User: The target is 6-pyruvoyltetrahydropterin/6-carboxytetrahydropterin synthase: MYSVTVTETFIAQHYLTVPNPGPEGELHSHQFTMEATFEGEQLGEYGYLIDIDDVKAGLDAVRERYADETLNEQPAFEGRNPSVEHFSRIACETLLEHVDPAAADRVRVRMWEDDDAAAGYETAL
The starting minibinder is: RRRYLERWLASRPPSARERLLEKRRNDREEFLQYLRNVAAALKKKGDSEGFRLARRAVEEIEA

Predicted structure:
């Protein structure tokens, strides 16, 4: 299984909308790190799984959409708790709007909200 | 001149800069609170340079 991983960072803010959220129920910011991993069993014609510059541009598009925003106010989070789990899926879906998967047949996005905690979303291409 | 706010804005993604400027014009206190929240997140992450820039930008606005 071949893989390509690209990361990008940005700041956004949110508050959790669950019952009894503790401190997370207050508006706060994180520096998020998006970690996108594309996987596949075969390479394309020129020995590449996927174009890394294309992946970087796709992560830039995610960053441009969500950086310095309040997630609770974004259409993608309407009616949803803006958890890191939901964000990982939304980031993955946004990324896939901008990236040609080439020879990759699986993608995973991990969203790190700090140095030691992340949530992820993974899907077949 | 120091111009910390200008430098902080320049470090933001291009699409965010105009939104942030509009927020500052419409609600100065909300903008300051966001900037303080940014500084807190960067301090927690250990980004000393980013923390200082955000903090200095707050101080520049409050002066």
């Amino acid at each position: 299984m071949y893989s390509v991983t690209v990361t990008e960072t940005f700041i956004a803010q949110h508050y959790l909308t669950v019952p009894n959220p503790g401190p997370e129920g207050e508006l706060h910011s994180h520096q998020f790190t998006m970690e996108a991993t594309f996987e596949g069993e075969q390479l394309g014609e020129y020995g590449y799984l996927i174009d890394i510059d294309d992946v970087k541009a796709g992560l830039d598009a995610v960053r441009e959409r969500y950086a310095d925003e309040t997630l609770n106010e974004q259409p993608a989070f309407e009616g949803r708790n803006p958890s890191v789990e939901h964000f990982s899926r939304i980031a993955c879906e946004t990324l896939l709007e901008h990236v040609d998967p080439a020879a990759a047949d699986r993608v995973r996005v991990r969203m790190w909200e700090d140095d030691d905690a992340a949530a992820g979303y993974e899907t077949a291409l | 001149r120091r111009r910390y706010l200008e430098r902080w804005l320049a470090s933001r993604p291009p699409s965010a800069r105009e939104r942030l400027l509009e927020k500052r014009r419409n609600d100065r206190e909300e903008f300051l609170q966001y900037l303080r929240n940014v500084a807190a997140a960067l301090k927690k992450k250990g980004d000393s340079e980013g923390f200082r820039l955000a903090r200095r930008a707050v101080e520049e606005i409050e002066a």
All structures and binding outcomes here are computed predictions, not assay results.

Is the L42Y/K45S variant a weaker or stronger partner for the target?

Advisor: Stronger, the predictions suggest, so it becomes the template for further substitutions. Y42 keeps leucine's packing against target I11 and also reaches Q31. S45 gives up a salt bridge to target D115, a loss the broader packing may offset.

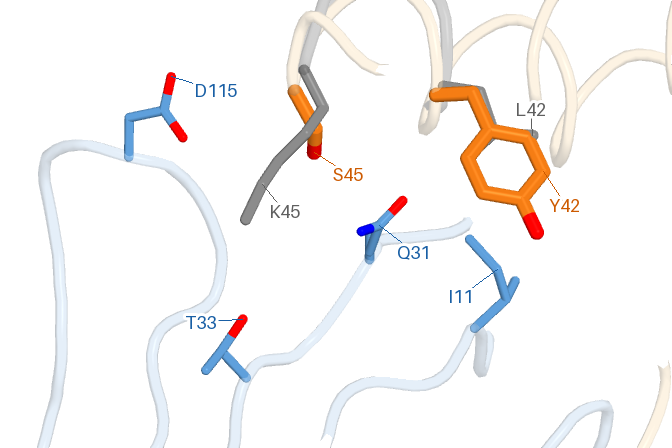
L42Y and K45S near target I11, Q31 and D115, with old side chains gray, new ones orange and target residues blue. The close-ups each come from a single predicted structure, whose polar contacts are dashed; some don't hold up in repeat predictions, and the text doesn't count them.

User: What verdict would you give A16S/R24Y/K44H?

Advisor: Favourable; predicted binding rises, and this becomes the template. Where alanine only rests against target D68, S16 adds hydrogen bonds to it and the A67 backbone. H44 gains one to target D114, while position 24 stays uninvolved. Either gain could contribute.

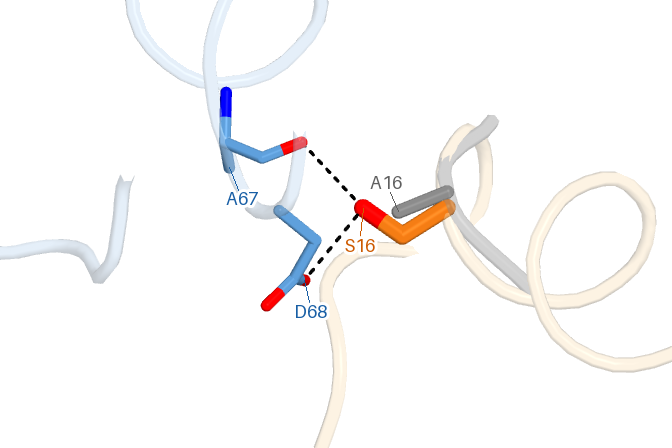
A16S beside target A67 and D68.

User: Does R12V/P14S/S16E improve binding?

Advisor: No, predicted binding is far worse, with no reliable pose. The template's R12 and S16 both engage target D68, so removing a positive charge and adding a negative one probably disfavours this acidic patch.

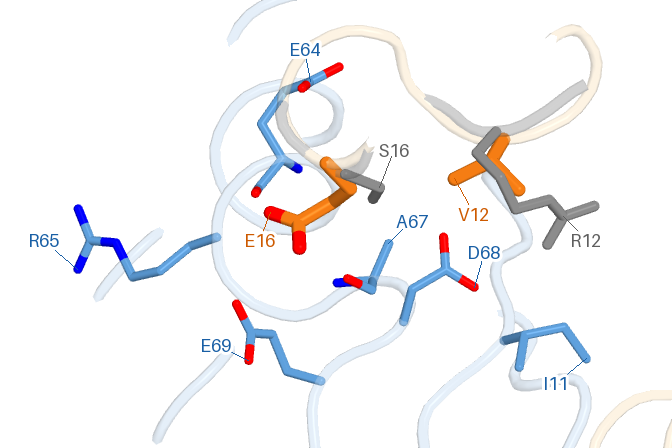
R12V and S16E overlaid on the template's pose, near target E64, D68 and E69.

User: Is S15G/Y34S a weaker or stronger partner?

Advisor: Weaker, by prediction. G15 retains only a backbone hydrogen bond from serine's contacts with target E64. S34 loses tyrosine's packing and hydrogen bond with target D68, presumably being too short to reach.

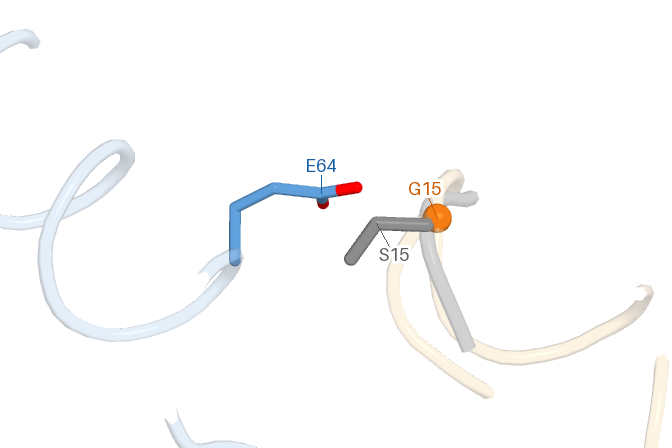
S15G beside target E64.

User: What is your verdict on R12I/N37L?

Advisor: Very unfavourable; predicted binding falls sharply, and the binder cannot be placed with confidence. Isoleucine cannot replace R12's salt bridge to target D68. That seems the likelier cause, since binder N37 only grazes the target.

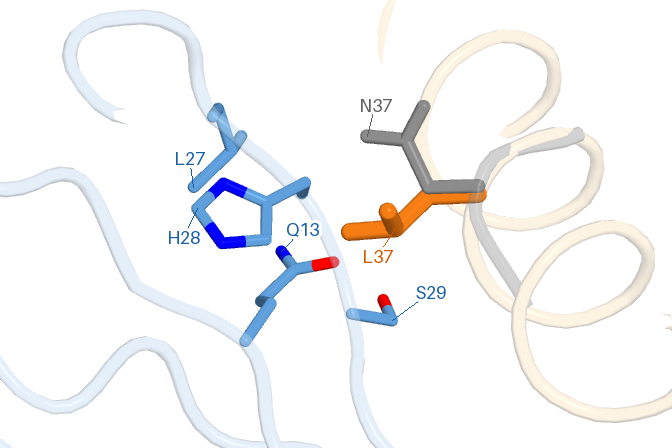
N37L overlaid on the template's pose, near target Q13, L27, H28 and S29.

User: Does P14D/L20I/N37S improve binding?

Advisor: No, modelled binding worsens. S37 gains a hydrogen bond to target S29, and I20 keeps the packing against target D68. However, D14 brings a negative charge close to target E64, which may repel it, and binder Y34 loses its hydrogen bond.

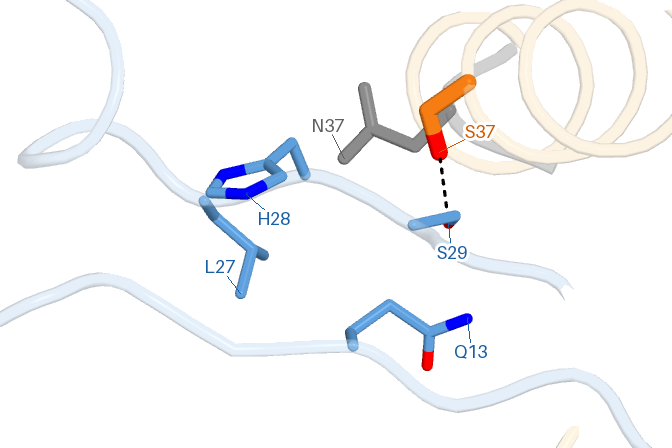
N37S near target Q13, L27, H28 and S29.

User: Is Y34N/N37L weaker or stronger?

Advisor: Weaker, as modelled. L37 gains packing against target L27, but N34 loses tyrosine's hold on target D68. As with Y34S, a small polar residue seems a poor replacement for the ring.

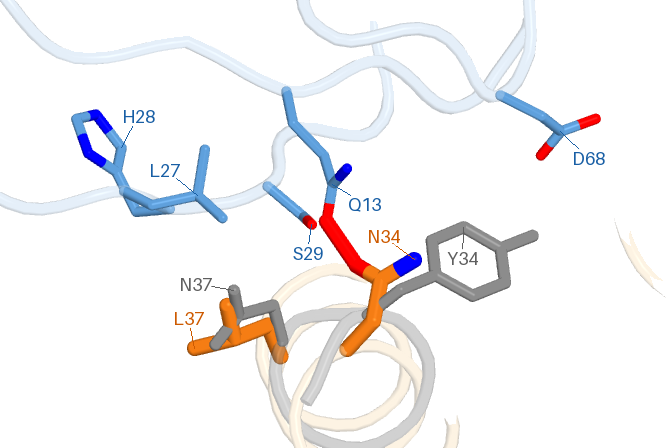
Y34N and N37L near target Q13, L27 and D68.

User: How would you judge R19K/N37I?

Advisor: Very unfavourable; predicted binding drops steeply, leaving no trustworthy pose. The template's R19 forms a salt bridge with target E69 and a hydrogen bond to the A67 backbone. Lysine keeps the charge but may lack the reach and branching for both, though I37 could also be responsible.

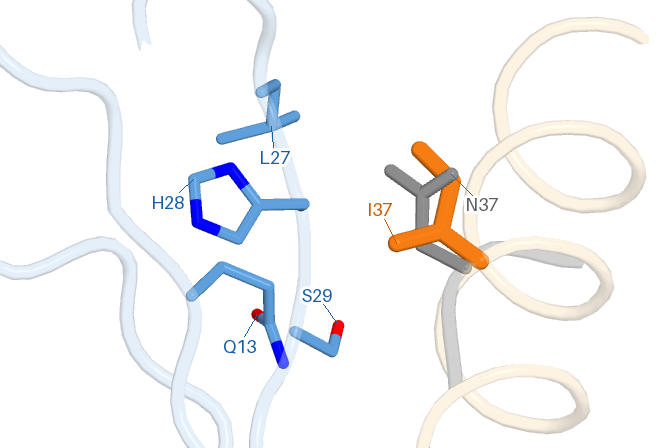
N37I near target Q13, L27, H28 and S29.

User: Does S15D/Y34F/Y42T improve binding?

Advisor: No, it is predicted to bind worse. D15 trades hydrogen bonds with target E64 for a salt bridge to R63. F34 keeps packing against target D68 without the hydrogen bond, and T42 largely loses target I11 and Q31. Together, these losses may outweigh the new bridge.

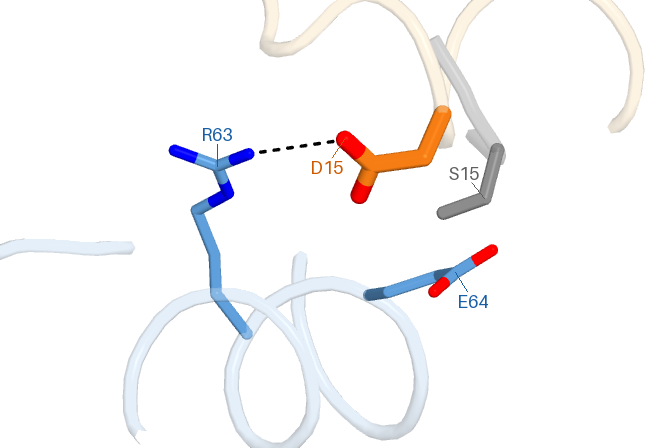
S15D beside target R63 and E64.

User: Is Y34F/R52E/V58I a weaker or stronger partner?

Advisor: Stronger, by prediction, and it becomes the template. F34 loses the hydrogen bond to target D68 but lies against both D68 and Q13, suggesting that the ring matters more than the hydroxyl. Binder positions 52 and 58 make no lasting target contact, though they could help indirectly.

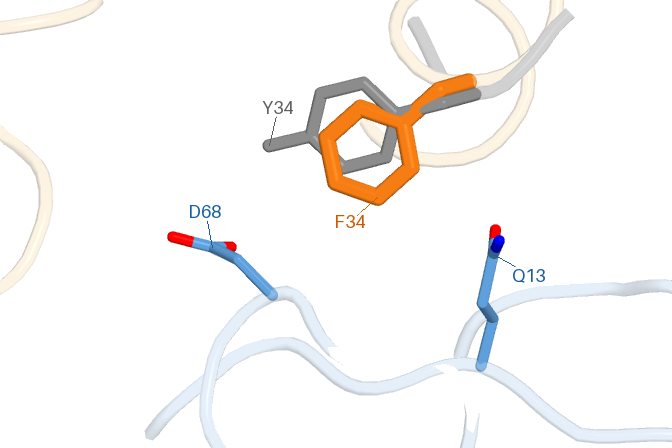
Y34F beside target Q13 and D68.

User: What verdict does L20Y/A41L get?

Advisor: Very unfavourable; computed binding is far lower, and no dependable pose emerges. In the template, L20 rests against target D68 and A41 against target S29 and H30. Larger side chains may push these surfaces apart.

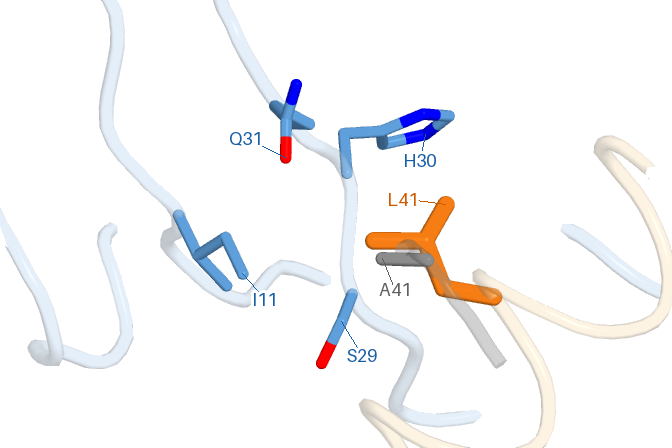
A41L near target I11, S29, H30 and Q31.

User: Does W8F/S15G/K43E/A63Q improve binding?

Advisor: Yes, in the predictions, making it the template. G15 keeps only the backbone hydrogen bond to target E64, and the other three positions have no stable target contact, so the contacts do not explain the gain. Serine appears dispensable, which points to Y34S in the earlier S15G/Y34S trial.

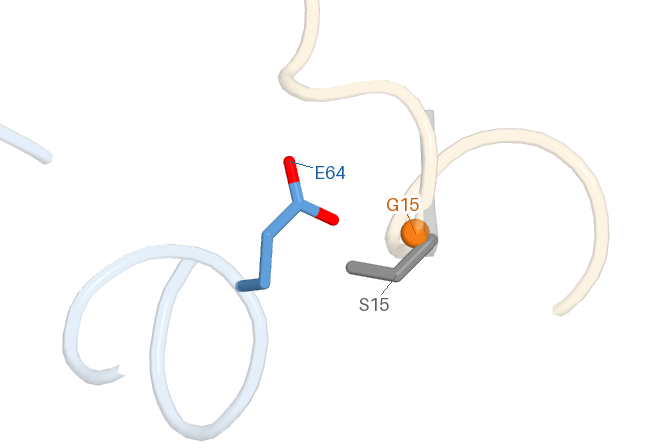
S15G next to target E64.

User: Is R19A/N37T weaker or stronger?

Advisor: Much weaker, as modelled. A19 loses arginine's salt bridge to target E69 and its hydrogen bonds to the E64 and A67 backbones. T37 shifts its hydrogen bond from target Q13 to S29 and touches H28, apparently too little to compensate.

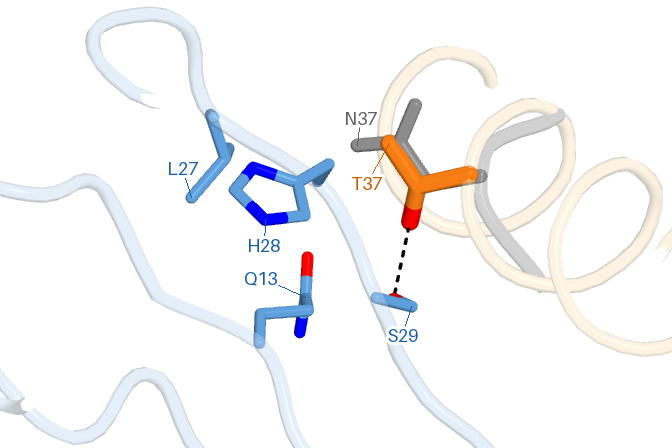
N37T near target Q13, H28 and S29.

User: What is your verdict on R12H/S16T/S45E?

Advisor: Very unfavourable; predicted binding plunges, and the pose is uncertain. Histidine, mostly neutral, probably cannot sustain R12's salt bridge to target D68. The other substitutions alter serines that hydrogen-bond to target A67, D68 and Q31, so the cause may be shared.

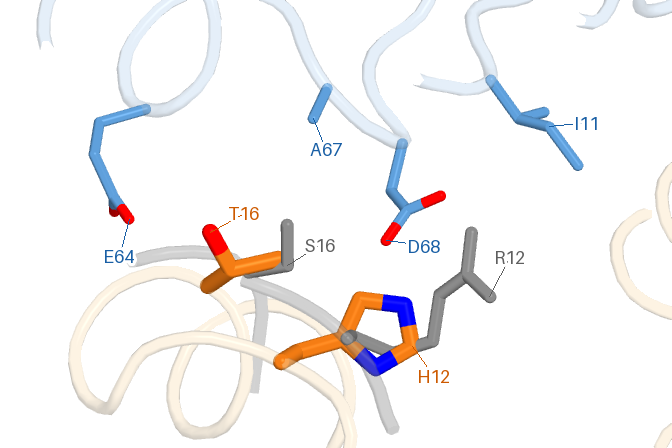
R12H and S16T overlaid on the template's pose, near target A67 and D68.

User: Does R19A/V38L/A41G improve binding?

Advisor: No, expected binding is far worse, without a credible pose. Losing R19's polar contacts is again a plausible cause. V38L may also crowd target I11, while A41G removes the methyl group that meets target S29 and H30.

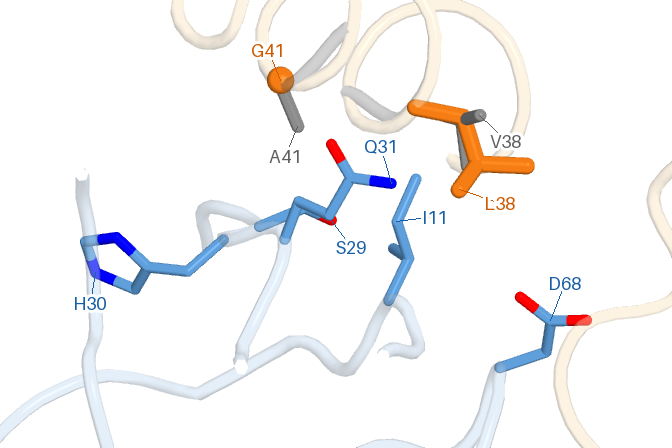
V38L and A41G overlaid on the template's pose, near target I11, S29 and H30.

User: Is R19K/F34S a weaker or stronger partner?

Advisor: Far weaker, by prediction. K19 preserves the salt bridge to target E69 and the bond to the E64 backbone, but loses the one to A67. S34 gives up the ring's packing against target Q13 and D68. Either loss could matter.

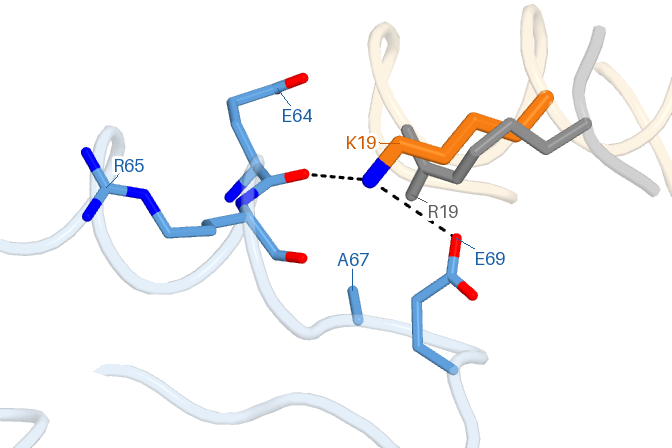
R19K near target E64, A67 and E69.

User: How would you judge G15H/N37Y/A41N?

Advisor: Very unfavourable; modelled binding falls a long way. Yet H15 adds contact with target E64, Y37 swaps a hydrogen bond to target Q13 for one to the L27 backbone, and N41 gains one to target S29. These contacts do not explain the fall, although crowding at binder position 41 would also fit the A41L trial.

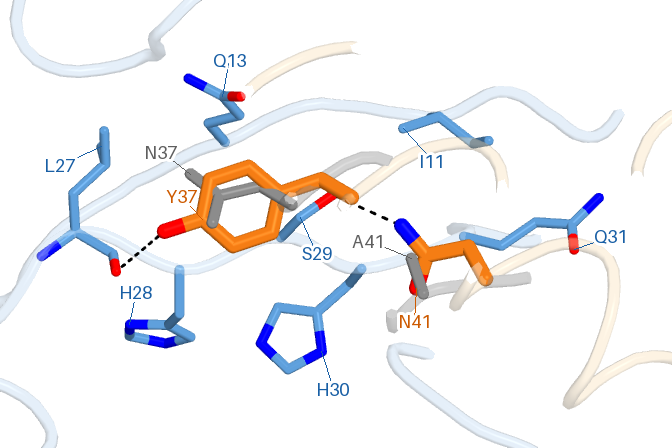
N37Y and A41N near target Q13, L27, S29 and H30.

User: Does L5E/I61L improve binding?

Advisor: Yes, predicted binding improves, and this becomes the template. Neither position steadily touches the target before or after, so the effect is presumably indirect. Binder K23 gains a salt bridge to target E73, while G15 loses its backbone bond to target E64.

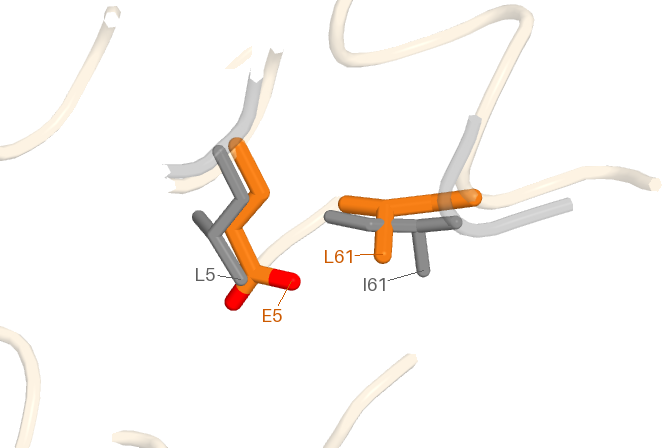
L5E and I61L, with no target residue close enough to be drawn.

User: Which design is best overall?

Advisor: The current template, predicted to bind far better than the start and with a confidently modelled interface. It carries L5E, W8F, S15G, A16S, R24Y, Y34F, L42Y, K43E, K44H, K45S, R52E, V58I, I61L and A63Q.

Its sequence is: RRRYEERFLASRPPGSRERLLEKYRNDREEFLQFLRNVAAAYEHSGDSEGFELARRAIEELEQ

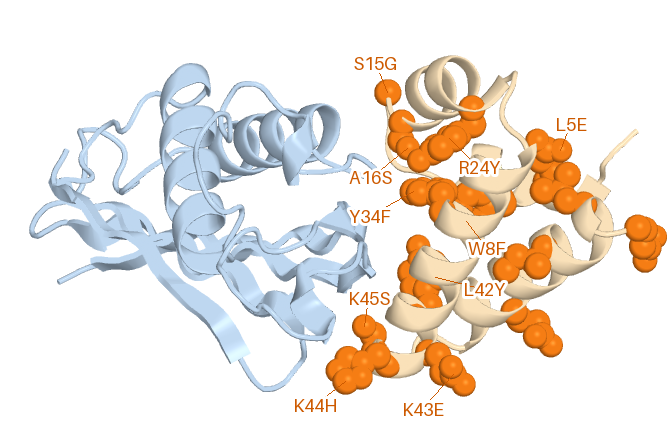
The final complex, with the target pale blue, the binder pale orange and side chains that differ from the start as orange spheres.

User: What does this target want from a binder?

Advisor: The predictions favour positive charges and hydrogen-bond donors facing its acidic patch: R12 and S16 at target D68, R19 at target E69 and the nearby backbone, and K23 at target E73. Binder P13 and L20 provide packing alongside.

Along the target's strands, they favour aromatic rings beside small residues: F34 against target Q13 and the loop residue D68, Y42 against target I11 and Q31, A41 against target S29 and H30, and S45 bonding to target Q31.

They disfavour replacing either arginine, even R19 with lysine, adding acidic residues at binder positions 14 to 16, shrinking the ring at 34, or enlarging 41. Every trial combines substitutions, so each of these preferences remains an inference.